# Side-chain changes in a minibinder against a DksA/TraR zinc finger protein

The target was the zinc finger DksA/TraR C4-type domain-containing protein from Candidatus Nealsonbacteria.

Target sequence: MDNQGTPLLTEIIPKYEGIYPPETIEVVYSYLRNRIVNLTPIVEANKRVPLITAIERESCERGKGEEEIEKRSKNNTATKKVLADCEVAWQKLVDGTAHLCTECGGEIDKDRKQAVPAAGRCKECQEKIGLLVF

Starting binder, the first template: NSESKRNKKGKQLIQKIVDVFIEVTEEKGKAKPAEYLAEALYEAFYSAENEEDRSFLFKSVKAFIKSQGLSEEAQKKIEKTLDEAEKEYLSL

Backbone model:
Amino acid sequence: MDNQGTPLLTEIIPKYEGIYPPETIEVVYSYLRNRIVNLTPIVEANKRVPLITAIERESCERGKGEEEIEKRSKNNTATKKVLADCEVAWQKLVDGTAHLCTECGGEIDKDRKQAVPAAGRCKECQEKIGLLVF
Amino acid sequence: NSESKRNKKGKQLIQKIVDVFIEVTEEKGKAKPAEYLAEALYEAFYSAENEEDRSFLFKSVKAFIKSQGLSEEAQKKIEKTLDEAEKEYLSL
Repeated sequence: MDNQGTPLLTEIIPKYEGIYPPETIEVVYSYLRNRIVNLTPIVEANKRVPLITAIERESCERGKGEEEIEKRSKNNTATKKVLADCEVAWQKLVDGTAHLCTECGGEIDKDRKQAVPAAGRCKECQEKIGLLVF
Repeated sequence: NSESKRNKKGKQLIQKIVDVFIEVTEEKGKAKPAEYLAEALYEAFYSAENEEDRSFLFKSVKAFIKSQGLSEEAQKKIEKTLDEAEKEYLSL
């Protein structure tokens, strides 16, 4: 039992009987927990950057501070998206719907889920959106 | 301009790894797993926040590769390619 009230792996595995084998659920569970645990404090720390930079602006070069804020804002936005995708995937895992594509309702195959545990779309729907990496 | 070189090099390394994966799987029907591997590698190379996060993501890629039921020889070849690519990327 996780002290944080996190649903147990043993409670999640049965929801996927006949859909994903237990080892696939273990992989997805471990991946999402690790990414959420690692990224949450980074996103929280980055929320404080605008305040600190405003204080520095009064004592430092103004243009330098604005450039630094923009760079950190772009990095934070990407990290926030990764974290949000993981949190959505986590909720679906807990709810027993991790295998369902958010676009078409079709099944996300086991290999895709193991390679890209936070994937919310099947391969076909992901290609339609044109969000190929790069 | 070093970021541009790193981005170009990362794409080359990803393609190298994927090409080896396609070679060692021997079956044309493995196109989907090869595409999934590419997606996982892009996450590992480009979405990691720090070295610890990247190391975790590379472990995740290795776990996916192990799930593909490759022969011992094929497994060693692809993992060596992955380890070498990781080292080369970090040296930039």

All structures and binding effects described here, however plausible, were computed rather than measured.

## Mutant 1

Changing the binder's tyrosine 46 to phenylalanine and leucine 57 to tyrosine was predicted to destabilize the complex severely. Leu57, in helix 3, had rested against target Tyr31 and Arg35, whereas Tyr46 had no consistent partner. The mutant could not be placed reliably on the target. Crowding by the larger ring at position 57 was one possible cause.

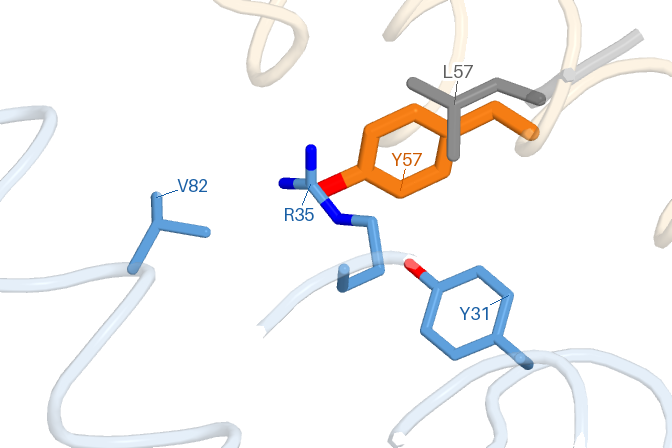
Leucine 57 (gray) to tyrosine (orange), with target Tyr31, Arg35 and Val82 in blue. The close-ups each come from a single predicted structure, whose polar contacts are dashed; the description keeps to bonds found in a majority of the models.

## Mutant 2

Glutamate 23 to aspartate, aspartate 53 to serine and phenylalanine 56 to glycine together ranked far lower. Glu23 made no lasting contact, but Asp53 had paired with target Arg35, and Phe56 had covered target Tyr31 and Asn34. No dependable binding mode emerged, plausibly because helix 3 lost both a charge and an aromatic surface while gaining a flexible glycine.

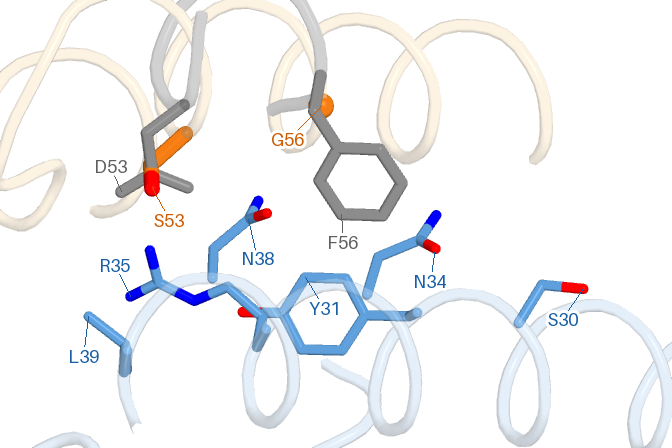
Aspartate 53 to serine and phenylalanine 56 to glycine, near target Tyr31, Asn34 and Arg35.

## Mutant 3

Alanine 40 to tyrosine, serine 47 to leucine and glutamine 68 to tyrosine were computed to be highly unfavorable as a set. Ala40 had grazed target Ala115 and Val116, perhaps leaving little room for a ring. Ser47 and Gln68 had hydrogen-bonded to target Arg35 and Asp111, respectively. The mutant's position was too uncertain to assign new contacts.

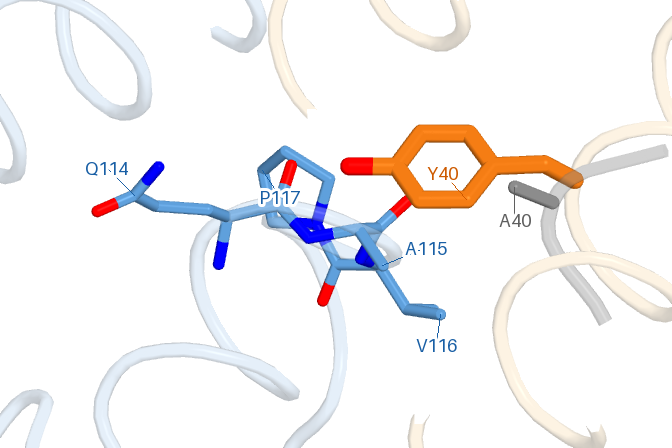
Alanine 40 to tyrosine, overlaid on the template's pose beside target Ala115 and Val116.

## Mutant 4

With isoleucine 14 to threonine, glutamate 43 to aspartate and aspartate 53 to glutamate, the modelled interface improved. Thr14 kept the helix 1 contact with target Phe134. The shorter Asp43 gave up a salt bridge to target Arg35, while the longer Glu53 kept its own and also reached target Leu39. Binder Ser47 added a backbone hydrogen bond to the same arginine.

The rearranged acids may have accommodated that arginine better, although no change was tested alone. This mutant became the template.

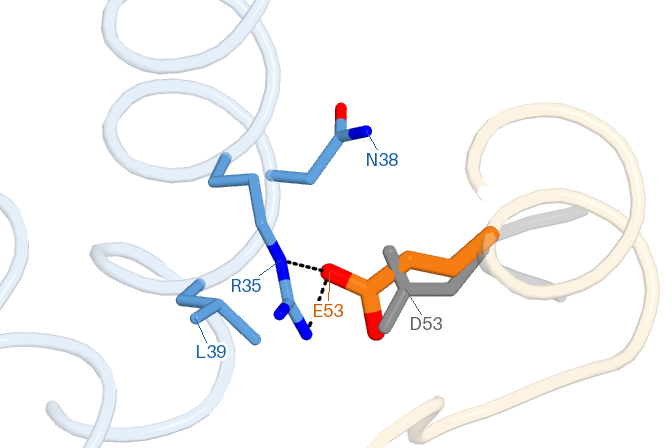
Aspartate 53 to glutamate, with target Arg35, Asn38 and Leu39.

## Mutant 5

The combination of glutamate 35 to leucine and tyrosine 46 to histidine was predicted to be strongly deleterious. Leu35 touched target Lys123 and Leu132 but could not replace glutamate's salt bridge to the lysine. Target Phe134, which Tyr46 contacted in this template, lost both that partner and binder Lys11. Either the missing charge pair or the reduced packing could have been responsible.

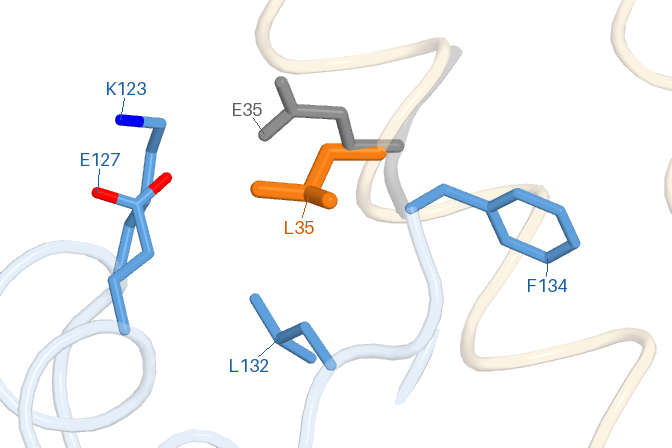
Glutamate 35 to leucine, near target Lys123, Glu127 and Leu132.

## Mutant 6

A mutant carrying lysine 11 to phenylalanine and alanine 38 to proline ranked much lower. Both original residues had lain against target Phe134, and no convincing complex was obtained without them. Proline lacks the amide hydrogen needed within a helix, so it may have distorted helix 2.

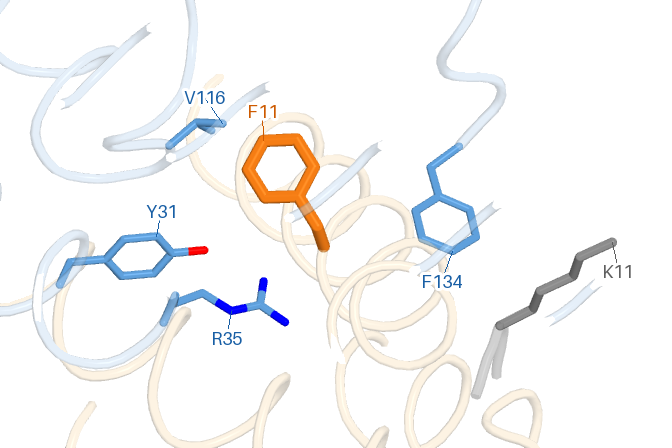
Lysine 11 to phenylalanine, superimposed on the template's pose with target Tyr31, Arg35, Val116 and Phe134.

## Mutant 7

The modelled interface deteriorated sharply on changing serine 47 to phenylalanine and phenylalanine 64 to valine. Ser47 had hydrogen-bonded to target Arg35, and Phe64 had spanned target Asp111, Gln114 and Ala115. The binding orientation became uncertain. A bulky ring probably suited the first site poorly, while valine may have been too short for the second.

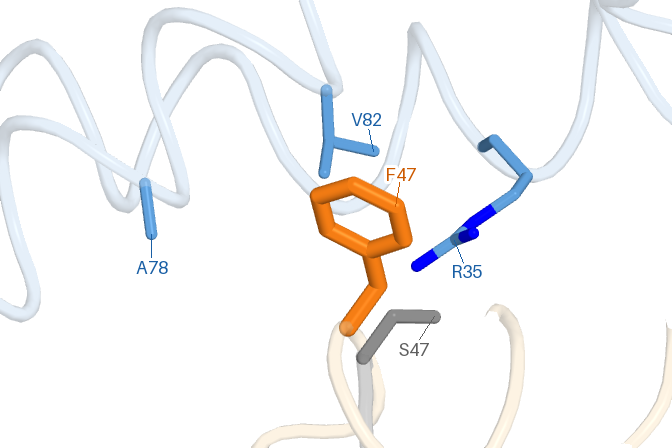
Serine 47 to phenylalanine, overlaid on the template's pose near target Arg35, Ala78 and Val82.

## Mutant 8

Glutamate 35 to aspartate with glutamate 49 to alanine was predicted to stabilize the complex. Asp35 preserved the salt bridge to target Lys123 and remained near the like-charged target Glu127. In the loop after helix 2, Ala49 largely withdrew from target Ile42 and Thr79, losing a hydrogen bond to the threonine. These contacts did not explain the gain. Both changes were carried into the new template.

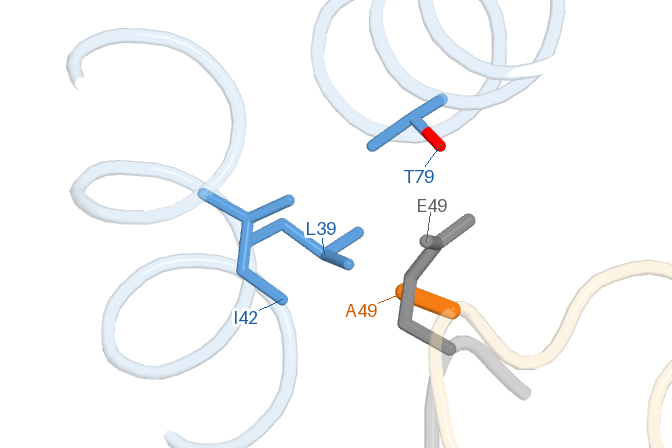
Glutamate 49 to alanine, with target Leu39, Ile42 and Thr79.

## Mutant 9

Changing glutamate 53 to tryptophan and phenylalanine 56 to isoleucine was computed to be very unfavorable. It removed the acid paired with target Arg35 and the ring lying on target Tyr31 and Asn34. As in mutant 2, no reliable arrangement was found, suggesting that at least one of these side chains helped anchor helix 3.

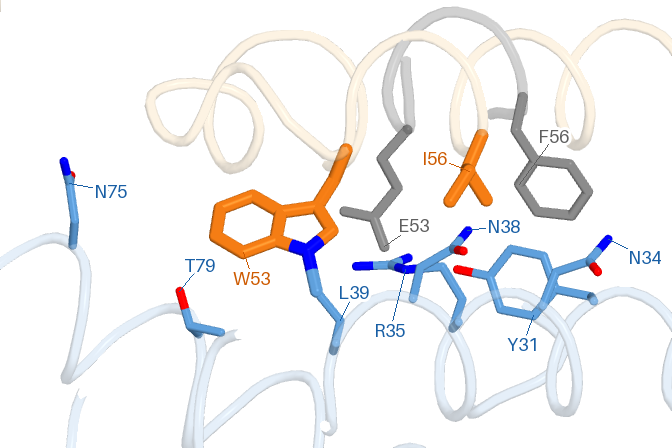
Glutamate 53 to tryptophan and phenylalanine 56 to isoleucine, near target Tyr31, Asn34, Arg35 and Leu39.

## Mutant 10

Serine 60 to phenylalanine with glutamine 68 to arginine was predicted to be neutral. Phe60 extended serine's contact with target Tyr31 to the nearby Val27 and Ser30, and Arg68 replaced a hydrogen bond to target Asp111 with a salt bridge. However, binder Phe56 and Ser67 lost their respective contacts with target Tyr31 and Gln114. Gains and losses apparently cancelled, and the template was retained.

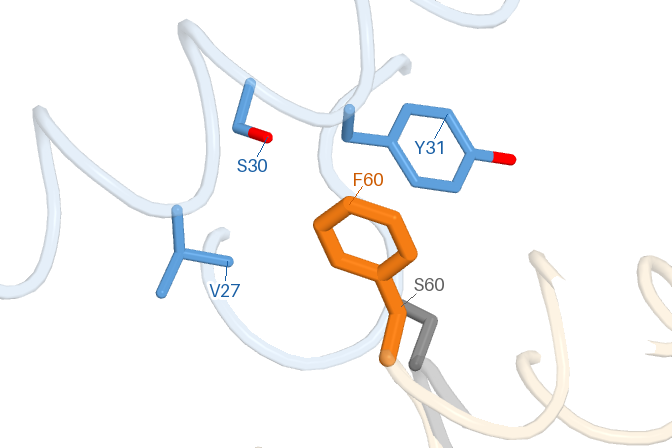
Serine 60 to phenylalanine, beside target Val27, Ser30 and Tyr31.

## Mutant 11

Lysine 32 to isoleucine, tyrosine 36 to phenylalanine and glutamate 39 to aspartate jointly ranked far lower. Ile32 forfeited a salt bridge to target Glu124. Phe36 packed as tyrosine had but, lacking the hydroxyl, lost the hydrogen bond to target Asp109. Asp39 stayed paired with target Arg112 and added target Lys123, while binder Ala40 settled against target Ala115. The polar losses along helix 2 seemed to outweigh these additions.

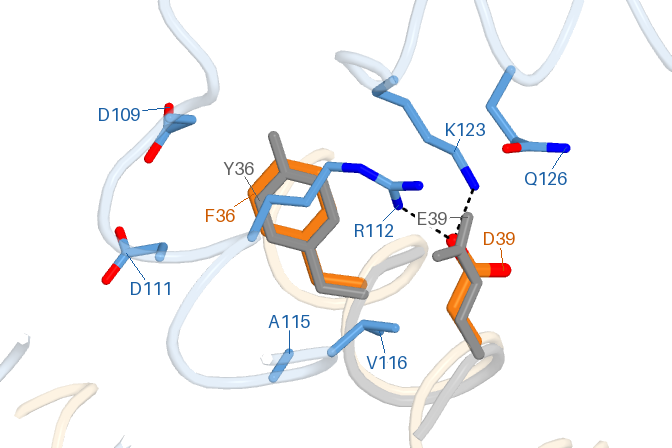
Tyrosine 36 to phenylalanine and glutamate 39 to aspartate, with target Asp109, Arg112 and Lys123.

## Mutant 12

Together, tyrosine 36 to isoleucine and alanine 48 to glutamate were predicted to destabilize the complex greatly. Ala48 had only brushed target Arg35, but Tyr36 had nestled among target Asp109, Asp111, Arg112 and Lys123. The mutant had no well-defined placement, perhaps because isoleucine offered neither a broad ring nor a hydroxyl.

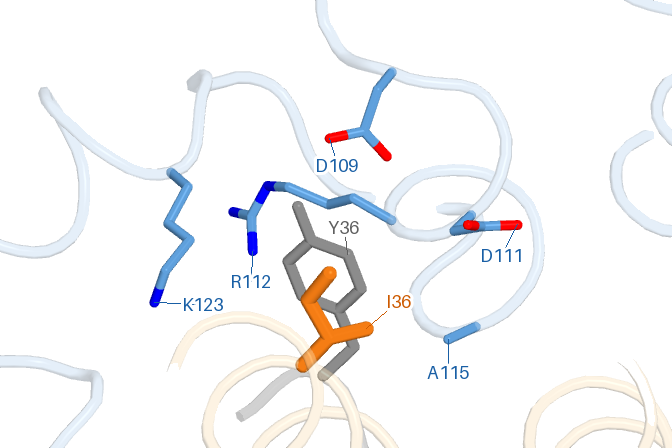
Tyrosine 36 to isoleucine, among target Asp109, Asp111, Arg112 and Lys123.

## Mutant 13

Lysine 28 to glutamine, serine 47 to asparagine and glutamine 68 to arginine left the ranking essentially unchanged. Loop position 28 still had no regular partner. Asn47 kept the backbone bond to target Arg35 but traded the other hydrogen bond for contact with target Val82. Binder Asp43 engaged target Tyr31 and Arg35, and Arg68 paired with target Asp111. Possibly offsetting this, binder Phe64 parted from that aspartate and Ser67 from target Gln114. The template stood.

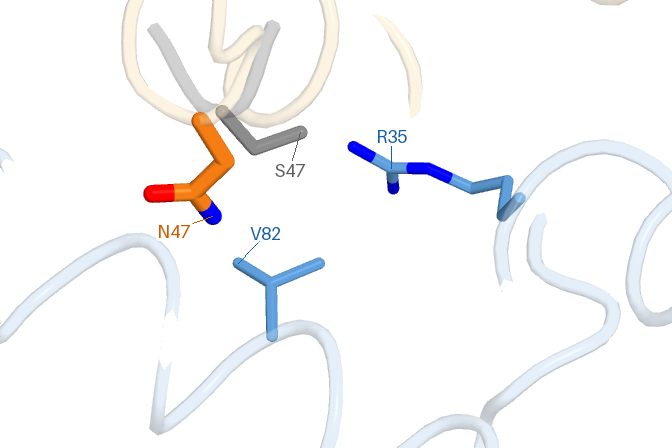
Serine 47 to asparagine, with target Arg35 and Val82.

## Mutant 14

The modelled interface deteriorated with lysine 11 to methionine, serine 47 to glutamate and alanine 48 to glycine. Met11 still met target Phe134, which gained binder Ala38 but lost Tyr46. Glu47 made the same exchange of contacts as Asn47 had, and Gly48, like alanine, hardly reached target Arg35. A looser loop or the lost aromatic contact may have contributed.

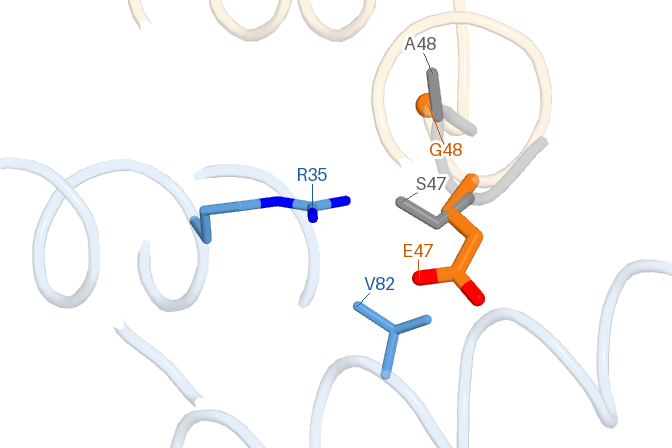
Serine 47 to glutamate and alanine 48 to glycine, near target Arg35 and Val82.

## Mutant 15

Combining serine 47 to asparagine, alanine 48 to glycine and phenylalanine 64 to threonine was predicted to be deleterious. Binder Asn47 and Asp43 behaved as in mutant 13, and Phe56 reached target Arg35 as Gly48 left it. Of phenylalanine's partners, Thr64 retained only target Ala115, and binder Ser67 and Gln68 lost their hydrogen bonds. Since Asn47 had appeared in a neutral mutant, the other changes were likelier causes.

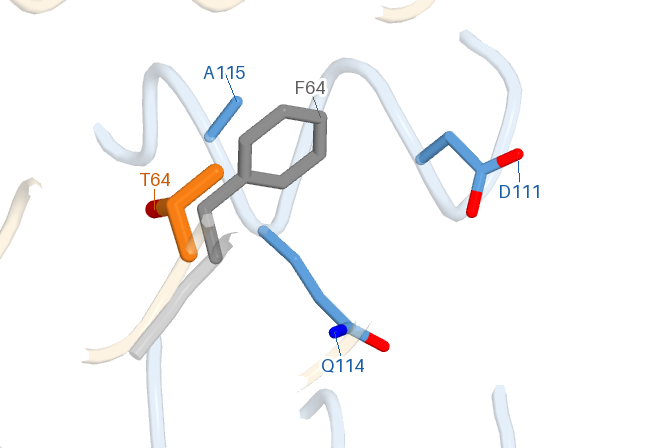
Phenylalanine 64 to threonine, with target Asp111, Gln114 and Ala115.

## Mutant 16

The mutant with tyrosine 42 to glutamate, phenylalanine 56 to methionine and leucine 57 to glutamine ranked lower. Tyr42 had covered target Leu132 and Phe134, whereas Glu42 merely skimmed the leucine, and binder Lys11 also left the phenylalanine. Met56 and Gln57 kept their respective contacts with target Asn34 and Arg35, but neither packed against target Tyr31. A new hydrogen bond from Gln57 to that tyrosine apparently could not repay the lost nonpolar contact.

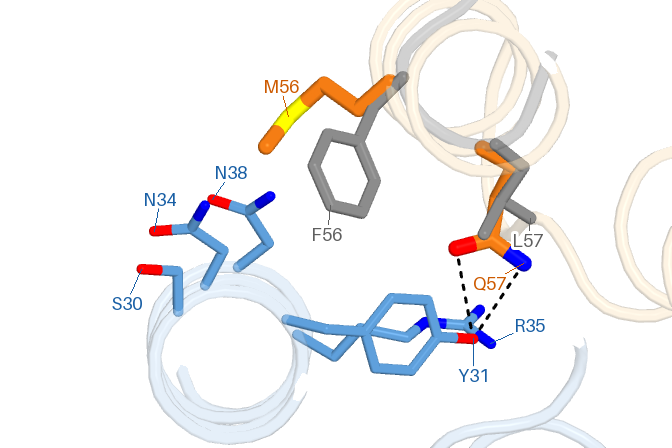
Phenylalanine 56 to methionine and leucine 57 to glutamine, beside target Tyr31, Asn34 and Arg35.

## The final design and the target's preferences

Mutant 8, which inherited the changes of mutant 4, was the best design and ranked far higher than the start, with a confidently predicted interface. Its new residues were Thr14, Asp35, Asp43, Ala49 and Glu53.

Final sequence: NSESKRNKKGKQLTQKIVDVFIEVTEEKGKAKPADYLAEALYDAFYSAANEEERSFLFKSVKAFIKSQGLSEEAQKKIEKTLDEAEKEYLSL

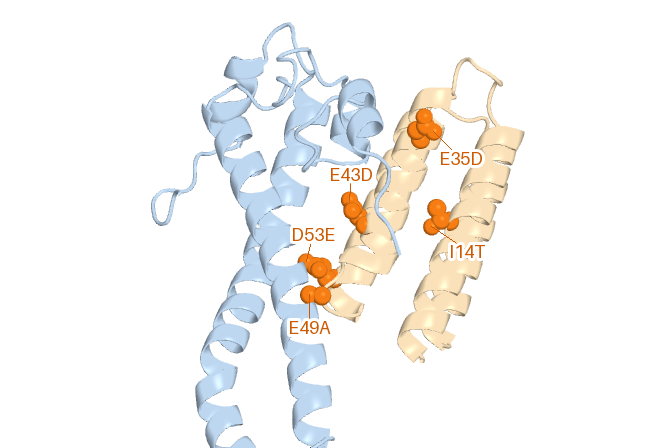
The final complex, with the target pale blue, the binder pale orange and side chains differing from the start as orange spheres.

Because changes came in groups, individual preferences remained inferences. On binder helix 2, the predictions favored complementary polar groups: Lys32 for target Glu124, acids at 35 and 39 for target Lys123 and Arg112, and Tyr36 for target Asp109. Target Arg35 was best served by a small polar residue at binder position 47 and an acid at 53.

The predictions also favored broad nonpolar packing: binder Tyr42 and Tyr46, with Lys11, around target Phe134; Phe56 and Leu57 on target Tyr31; and Phe64 across target Asp111, Gln114 and Ala115. They disfavored mutants that shrank these rings, removed the charges at 32, 35 or 53, put bulky hydrophobic groups at 40 or 47, or introduced proline at 38 or glycine at 48.